Side-chain swaps in a minibinder against RsbRD

The target is an RsbT co-antagonist protein RsbRD N-terminal domain-containing protein from Desulfonauticus, and the sequence used may be just one domain of it.

Target sequence: MKFYSLLKEKKKSILNEWFDDLLSSYPEESAQFFRSNPNQFTNPVGNTFRLNLEKIFDELLCEKCSEKLPEYVDGIVRIRSLQSFAPSMALIFVFSLKKVVWQNLRSEIKKYNLYEEYYTFVNKLDELIGLAFDLYMQCREQIWSQKANYMNSRVHKLLERAGLIKEVGEL

The site is a long, mostly helical surface. It runs from a patch around F95 and F133, past M137 and W144, to a stretch bearing M151, V155 and R161. An 83-residue minibinder lays two helices along it.

Starting binder: MISEKARKKLKSRVHITRLSLISQYLNFSRGIKEAKKRVKERFPEDDEEGKEIIEELEELKEIFFGEFRDLIEDIQDLEKKLN

All structures and binding effects here come from computer models, not measurements. Each round tests swaps in the incumbent, the best design so far. Residues numbered up to 83 below are the binder's, and all higher numbers are the target's.

1. A35F, F43R and I53E, placed in the starting design, are predicted to shift binding unfavorably. F35 extends from L159 to V155 and L158, and E53 forms a salt bridge with R161. However, both 43 and 53 give up their close fit against A162, and R42 loses its hydrogen bond to that residue's backbone. Loosening this end may outweigh the gains, and the swaps are dropped.

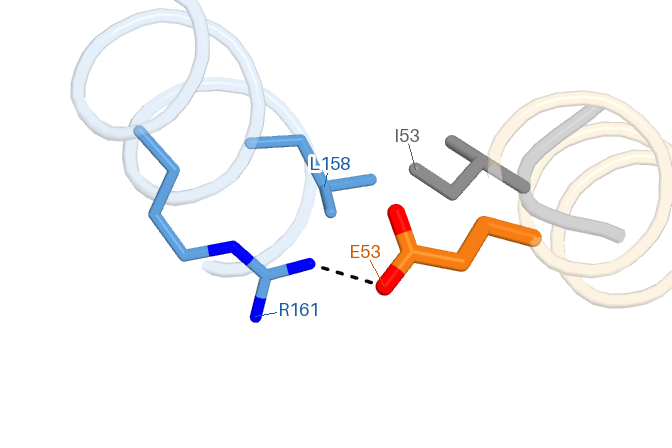
I53E near target L158 and R161, with the old binder laid onto the new pose, the old side chain gray, the new one orange and target residues blue. Here and below, any dashes link polar atoms that lie close in one sampled model; some don't hold up in repeat predictions, and the text doesn't count them.

2. The I2M, S3N and L71F variant is expected to gain affinity. M2 keeps F95 and D126 and also reaches I129, while the amide of N3 adds hydrogen bonds to N123 and D126. F71 spreads over M137 and R140 as well as W144. Any of these could contribute, and all three enter the incumbent.

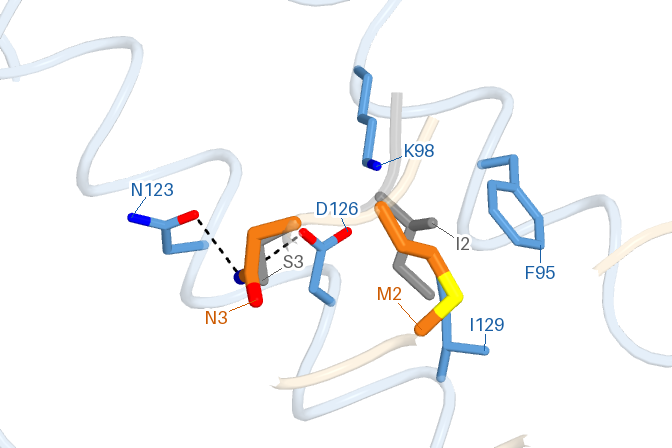
I2M and S3N with target F95, N123, D126 and I129.

3. What D74Q and L78F do, in the model, is boost binding. Q74 trades a salt bridge with R140 for a hydrogen bond. F78 retains P87, S88 and F133 and adds L91, plausibly filling this largely nonpolar patch more fully. The pair is carried forward, with the credit undivided.

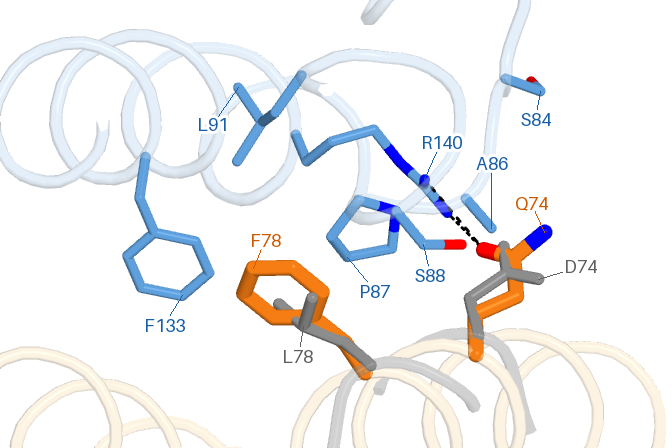
D74Q and L78F with target A86, P87, S88, L91, F133 and R140.

4. If T17I, L21A and E67F go ahead, the incumbent is predicted to remain the better binder. I17 adds F133 and F67 adds M151, but the short A21 only grazes W144, where leucine rested against the ring. Uncovering that tryptophan or crowding position 17 could be the cost. None is kept.

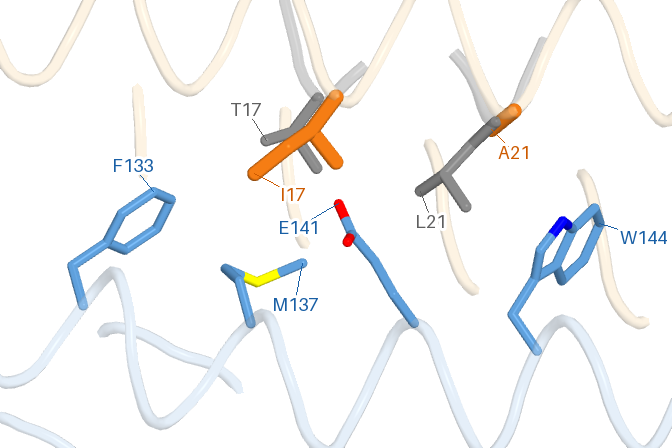
T17I and L21A with target F133, M137, E141 and W144.

5. For R38Q and L57A, the computed effect on binding is about nil. Q38 still touches L164 but loses the hydrogen bond to its backbone, and A57 withdraws from V155 and largely from L158. New contacts elsewhere, including an E56 salt bridge with R154, may compensate. The incumbent stays.

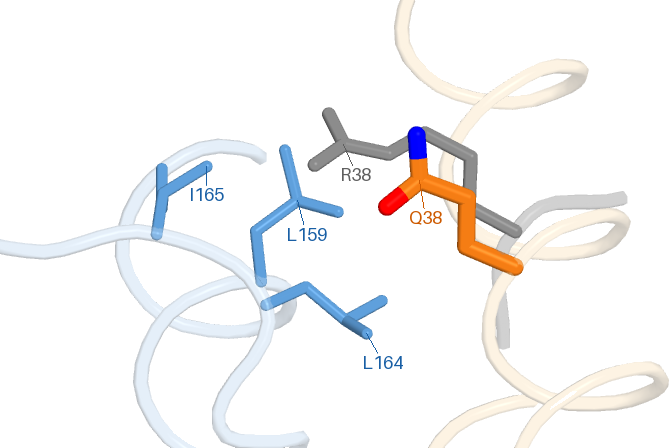
R38Q with target L159, L164 and I165.

6. S20R, E48P and E49L, placed in the incumbent, leave predicted binding about where it was. R20 gains a salt bridge with E141, while L49 gives one up with R161. Position 48 makes no lasting target contact either way. The changes may cancel, or these charge pairs may count for little. Nothing is adopted.

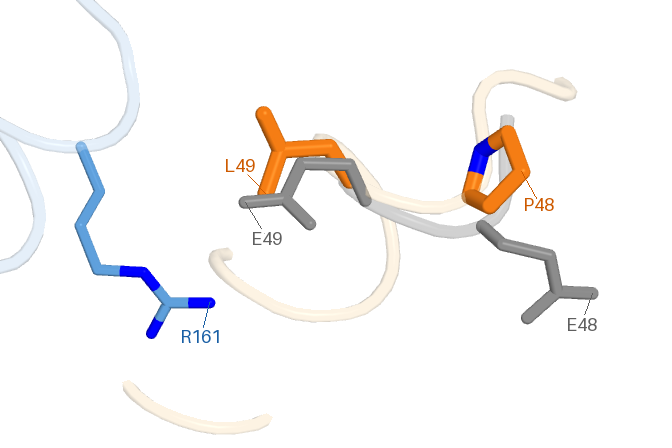
E49L and E48P with target R161.

7. The L10N, R13F and I53L variant is expected to lose affinity. N10 adds a hydrogen bond to D134, but F13 can form neither arginine's salt bridge with D134 nor its hydrogen bond to the G130 backbone. L53 slips off R161, and the binder's first residues lose contacts with K98, F95 and N123. The missing charge is one plausible cause, and the swaps are discarded.

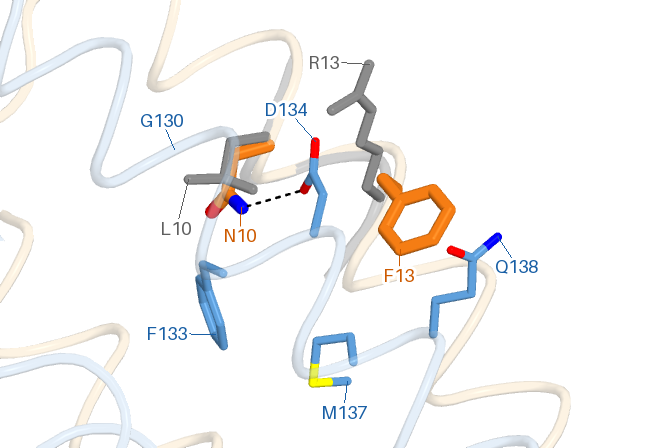
R13F and L10N near target G130, F133, D134 and M137, with the old binder laid onto the new pose.

8. What H15R, F28N and F71L do, basically, is leave modelled binding as it was. Position 15 stays clear of the target, N28 keeps M151 but loses V155, and L71 retains only R140. L21 also leaves W144. The contacts do not explain why this costs so little, but neither ring looks essential. The incumbent keeps both.

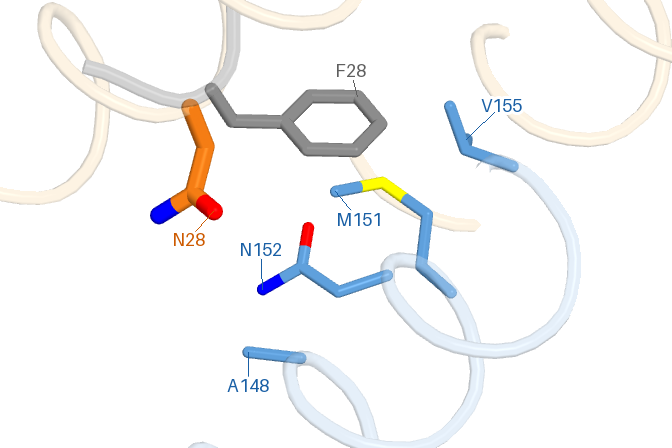
F28N with target A148, M151, N152 and V155.

9. If R42A, E49Q and E52M go ahead, the incumbent is predicted to be roughly matched. A42 loses the hydrogen bond to the A162 backbone and most contact with the adjoining loop. Both swapped glutamates give up salt bridges with R161, though Q49 bonds to its backbone. These polar contacts appear dispensable, perhaps because water competes for them. The incumbent is unchanged.

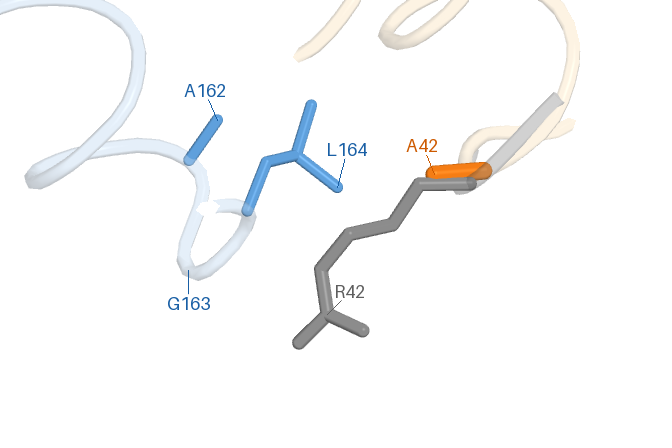
R42A with target A162, G163 and L164.

10. For E49D, L60W and F64M, the computed effect on binding is unfavorable. The shorter D49 no longer holds R161, and W60 exchanges V155 for M151. M64 keeps W144, K147 and A148 but loses M151. Since position 49 has tolerated other swaps, a poorer fit at 60 or 64 is the likelier cause. All three are dropped.

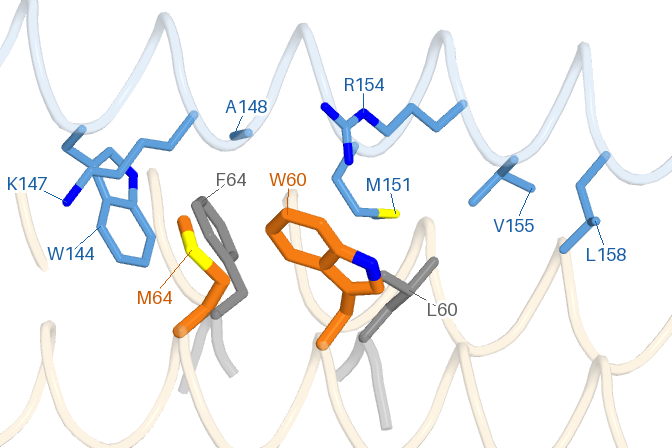
F64M and L60W with target W144, K147, A148, M151, R154 and V155.

11. R13K and Q24S, placed in the incumbent, are predicted to shift binding favorably. K13 gives up the G130 hydrogen bond, but keeps the salt bridge with D134 and lays its chain against F133. S24 preserves the hydrogen bond to W144 and now nestles against it too. Slimmer side chains with the same polar partners may fit better, and both are carried forward.

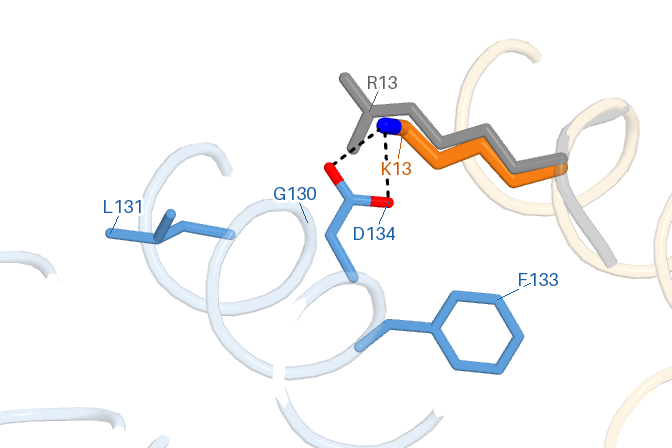
R13K with target G130, F133 and D134.

12. The L10V and V14A variant is expected to keep about the incumbent's affinity. Both smaller side chains still reach F133, while K13 switches its salt bridge from D134 to E141. This patch seems to accept a range of nonpolar sizes. With no clear gain, L10 and V14 stay.

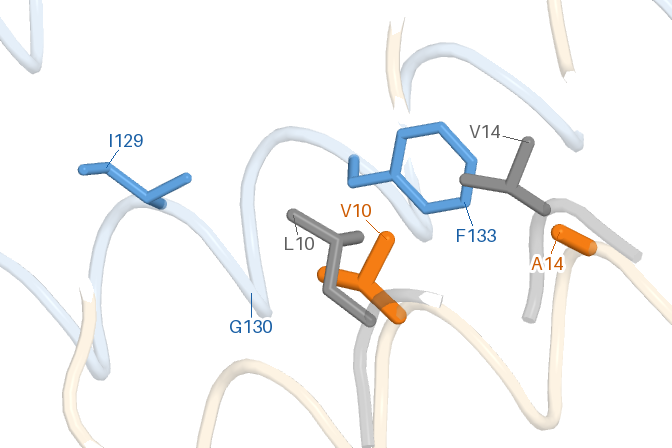
L10V and V14A with target I129, G130 and F133.

13. What F28M, L60F and F64Q do, in the model, is reduce binding sharply. F64 lay against W144, K147, A148 and M151, whereas the polar Q64 merely brushes W144 and K147. L21 and S24 also lose W144, although M28 reaches it, and F60 keeps leucine's partners. Losing the ring at 64 is the leading suspect, as in round 10, but both rounds also enlarge position 60. The incumbent stands.

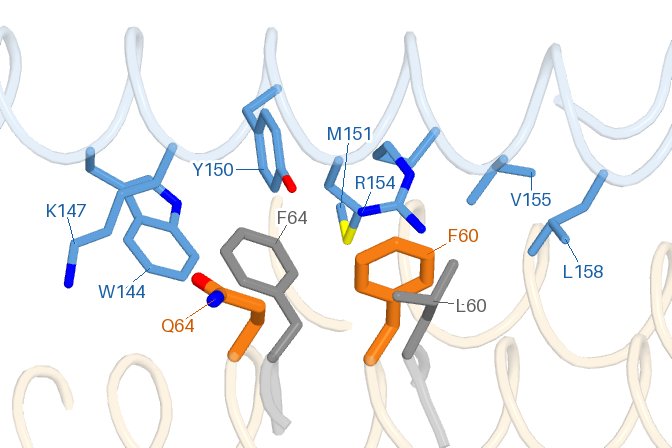
L60F and F64Q with target W144, K147, M151, R154 and V155.

14. If R42I and F78A go ahead, the incumbent is predicted to stay the stronger binder. I42 retains only L164, and A78 only P87, letting go of S88, L91 and F133. Removing R42 was tolerated in round 9, so the space vacated at 78 probably matters more. Neither swap is kept.

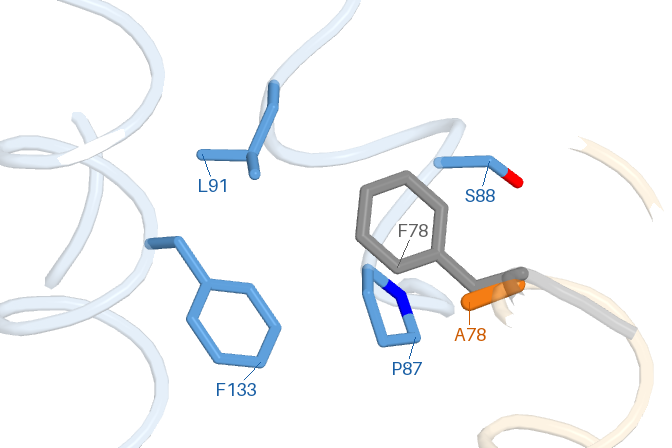
F78A with target P87, S88, L91 and F133.

15. For T17L, V39W and I53F, the computed effect on binding is unfavorable. L17 adds E141, and W39 settles against A162 and L164. F53 trades R161 for L158, while R42, F43 and E52 lose contacts with A162 or R161. The bulkier side chains may displace their neighbors, and the set is dropped.

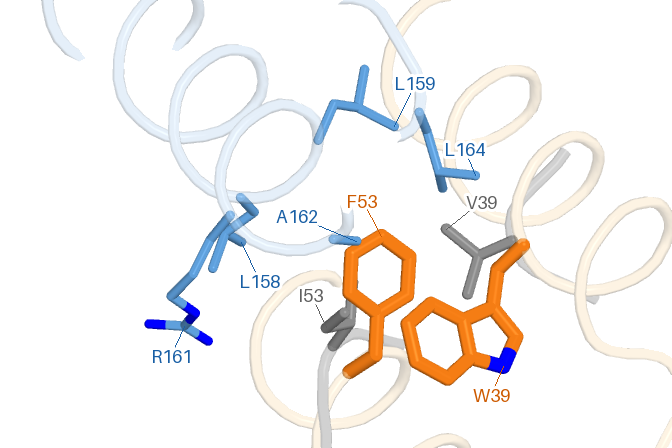
I53F and V39W with target L158, L159, R161, A162 and L164.

16. E67L and F78M, placed in the incumbent, leave predicted binding roughly where it was. L67 loses the salt bridge with K147. M78 keeps P87 and S88 but not L91 or F133, and D77 gains a hydrogen bond to S88. Set beside round 14, this suggests that 78 needs some bulk but not necessarily a ring. E67 and F78 remain.

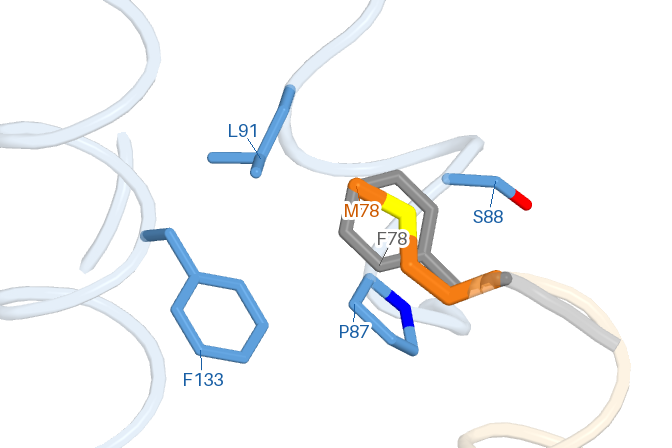
F78M with target P87, S88, L91 and F133.

17. The M1S, T17A and K81Q variant is expected to gain affinity. S1 keeps the hydrogen bond to K98, which uses the binder's backbone and so needs no particular side chain. A17 still touches M137, and Q81 loses the hydrogen bond to S88. No new contact explains the gain, though a small residue at 17 would fit the setbacks with larger ones in rounds 4 and 15. All three are kept.

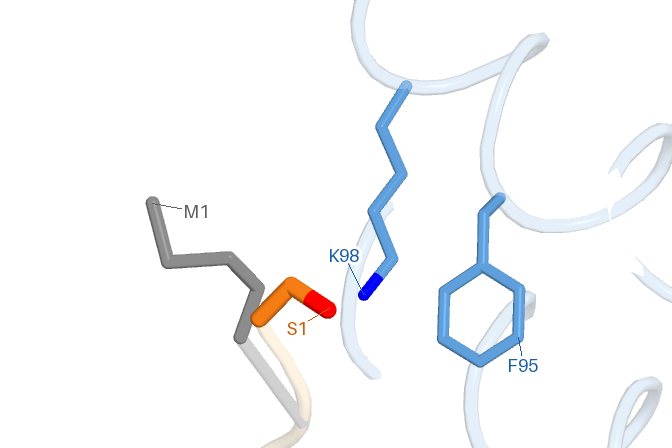
M1S with target F95 and K98.

The best design overall is the round 17 variant, predicted to bind far better than the start, with a confidently modelled interface. It carries M1S, I2M, S3N, R13K, T17A, Q24S, L71F, D74Q, L78F and K81Q.

Final binder: SMNEKARKKLKSKVHIARLSLISSYLNFSRGIKEAKKRVKERFPEDDEEGKEIIEELEELKEIFFGEFRDFIEQIQDFEKQLN

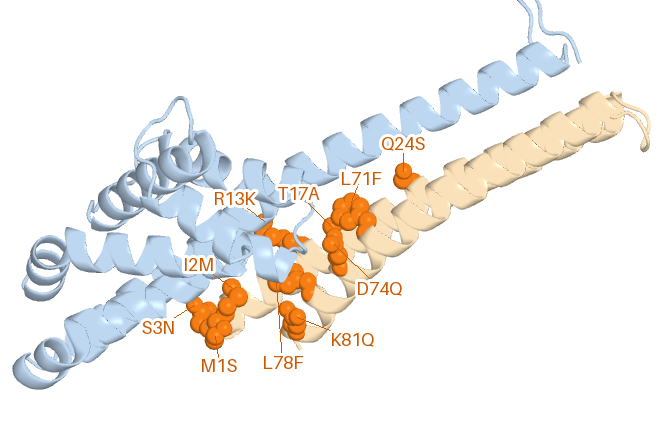
The final complex, with the target pale blue, the binder pale orange and side chains that differ from the start as orange spheres.

What does this target want? Every round changed several residues, so preferences at single positions are inferences. The predictions favor a nonpolar center, with phenylalanine at 64 against W144, A148 and M151, leucine at 60, and L21 and a small hydrogen-bonding S24 beside W144. They also favor a sizable hydrophobic side chain at 78 by P87 and S88, a positive one at 13 facing D134, and a small one at 17 over M137. At the ends, they favor M2 and N3 near F95, N123 and D126, and isoleucine at 53 against R161 and A162.

The predictions argue against making 64 polar, shrinking 78 to alanine, removing the charge at 13, or adding bulk at 17, 60 or around A162. The salt bridges from 49, 52 and 67 appear optional, and an extra contact alone is no reason to expect tighter binding.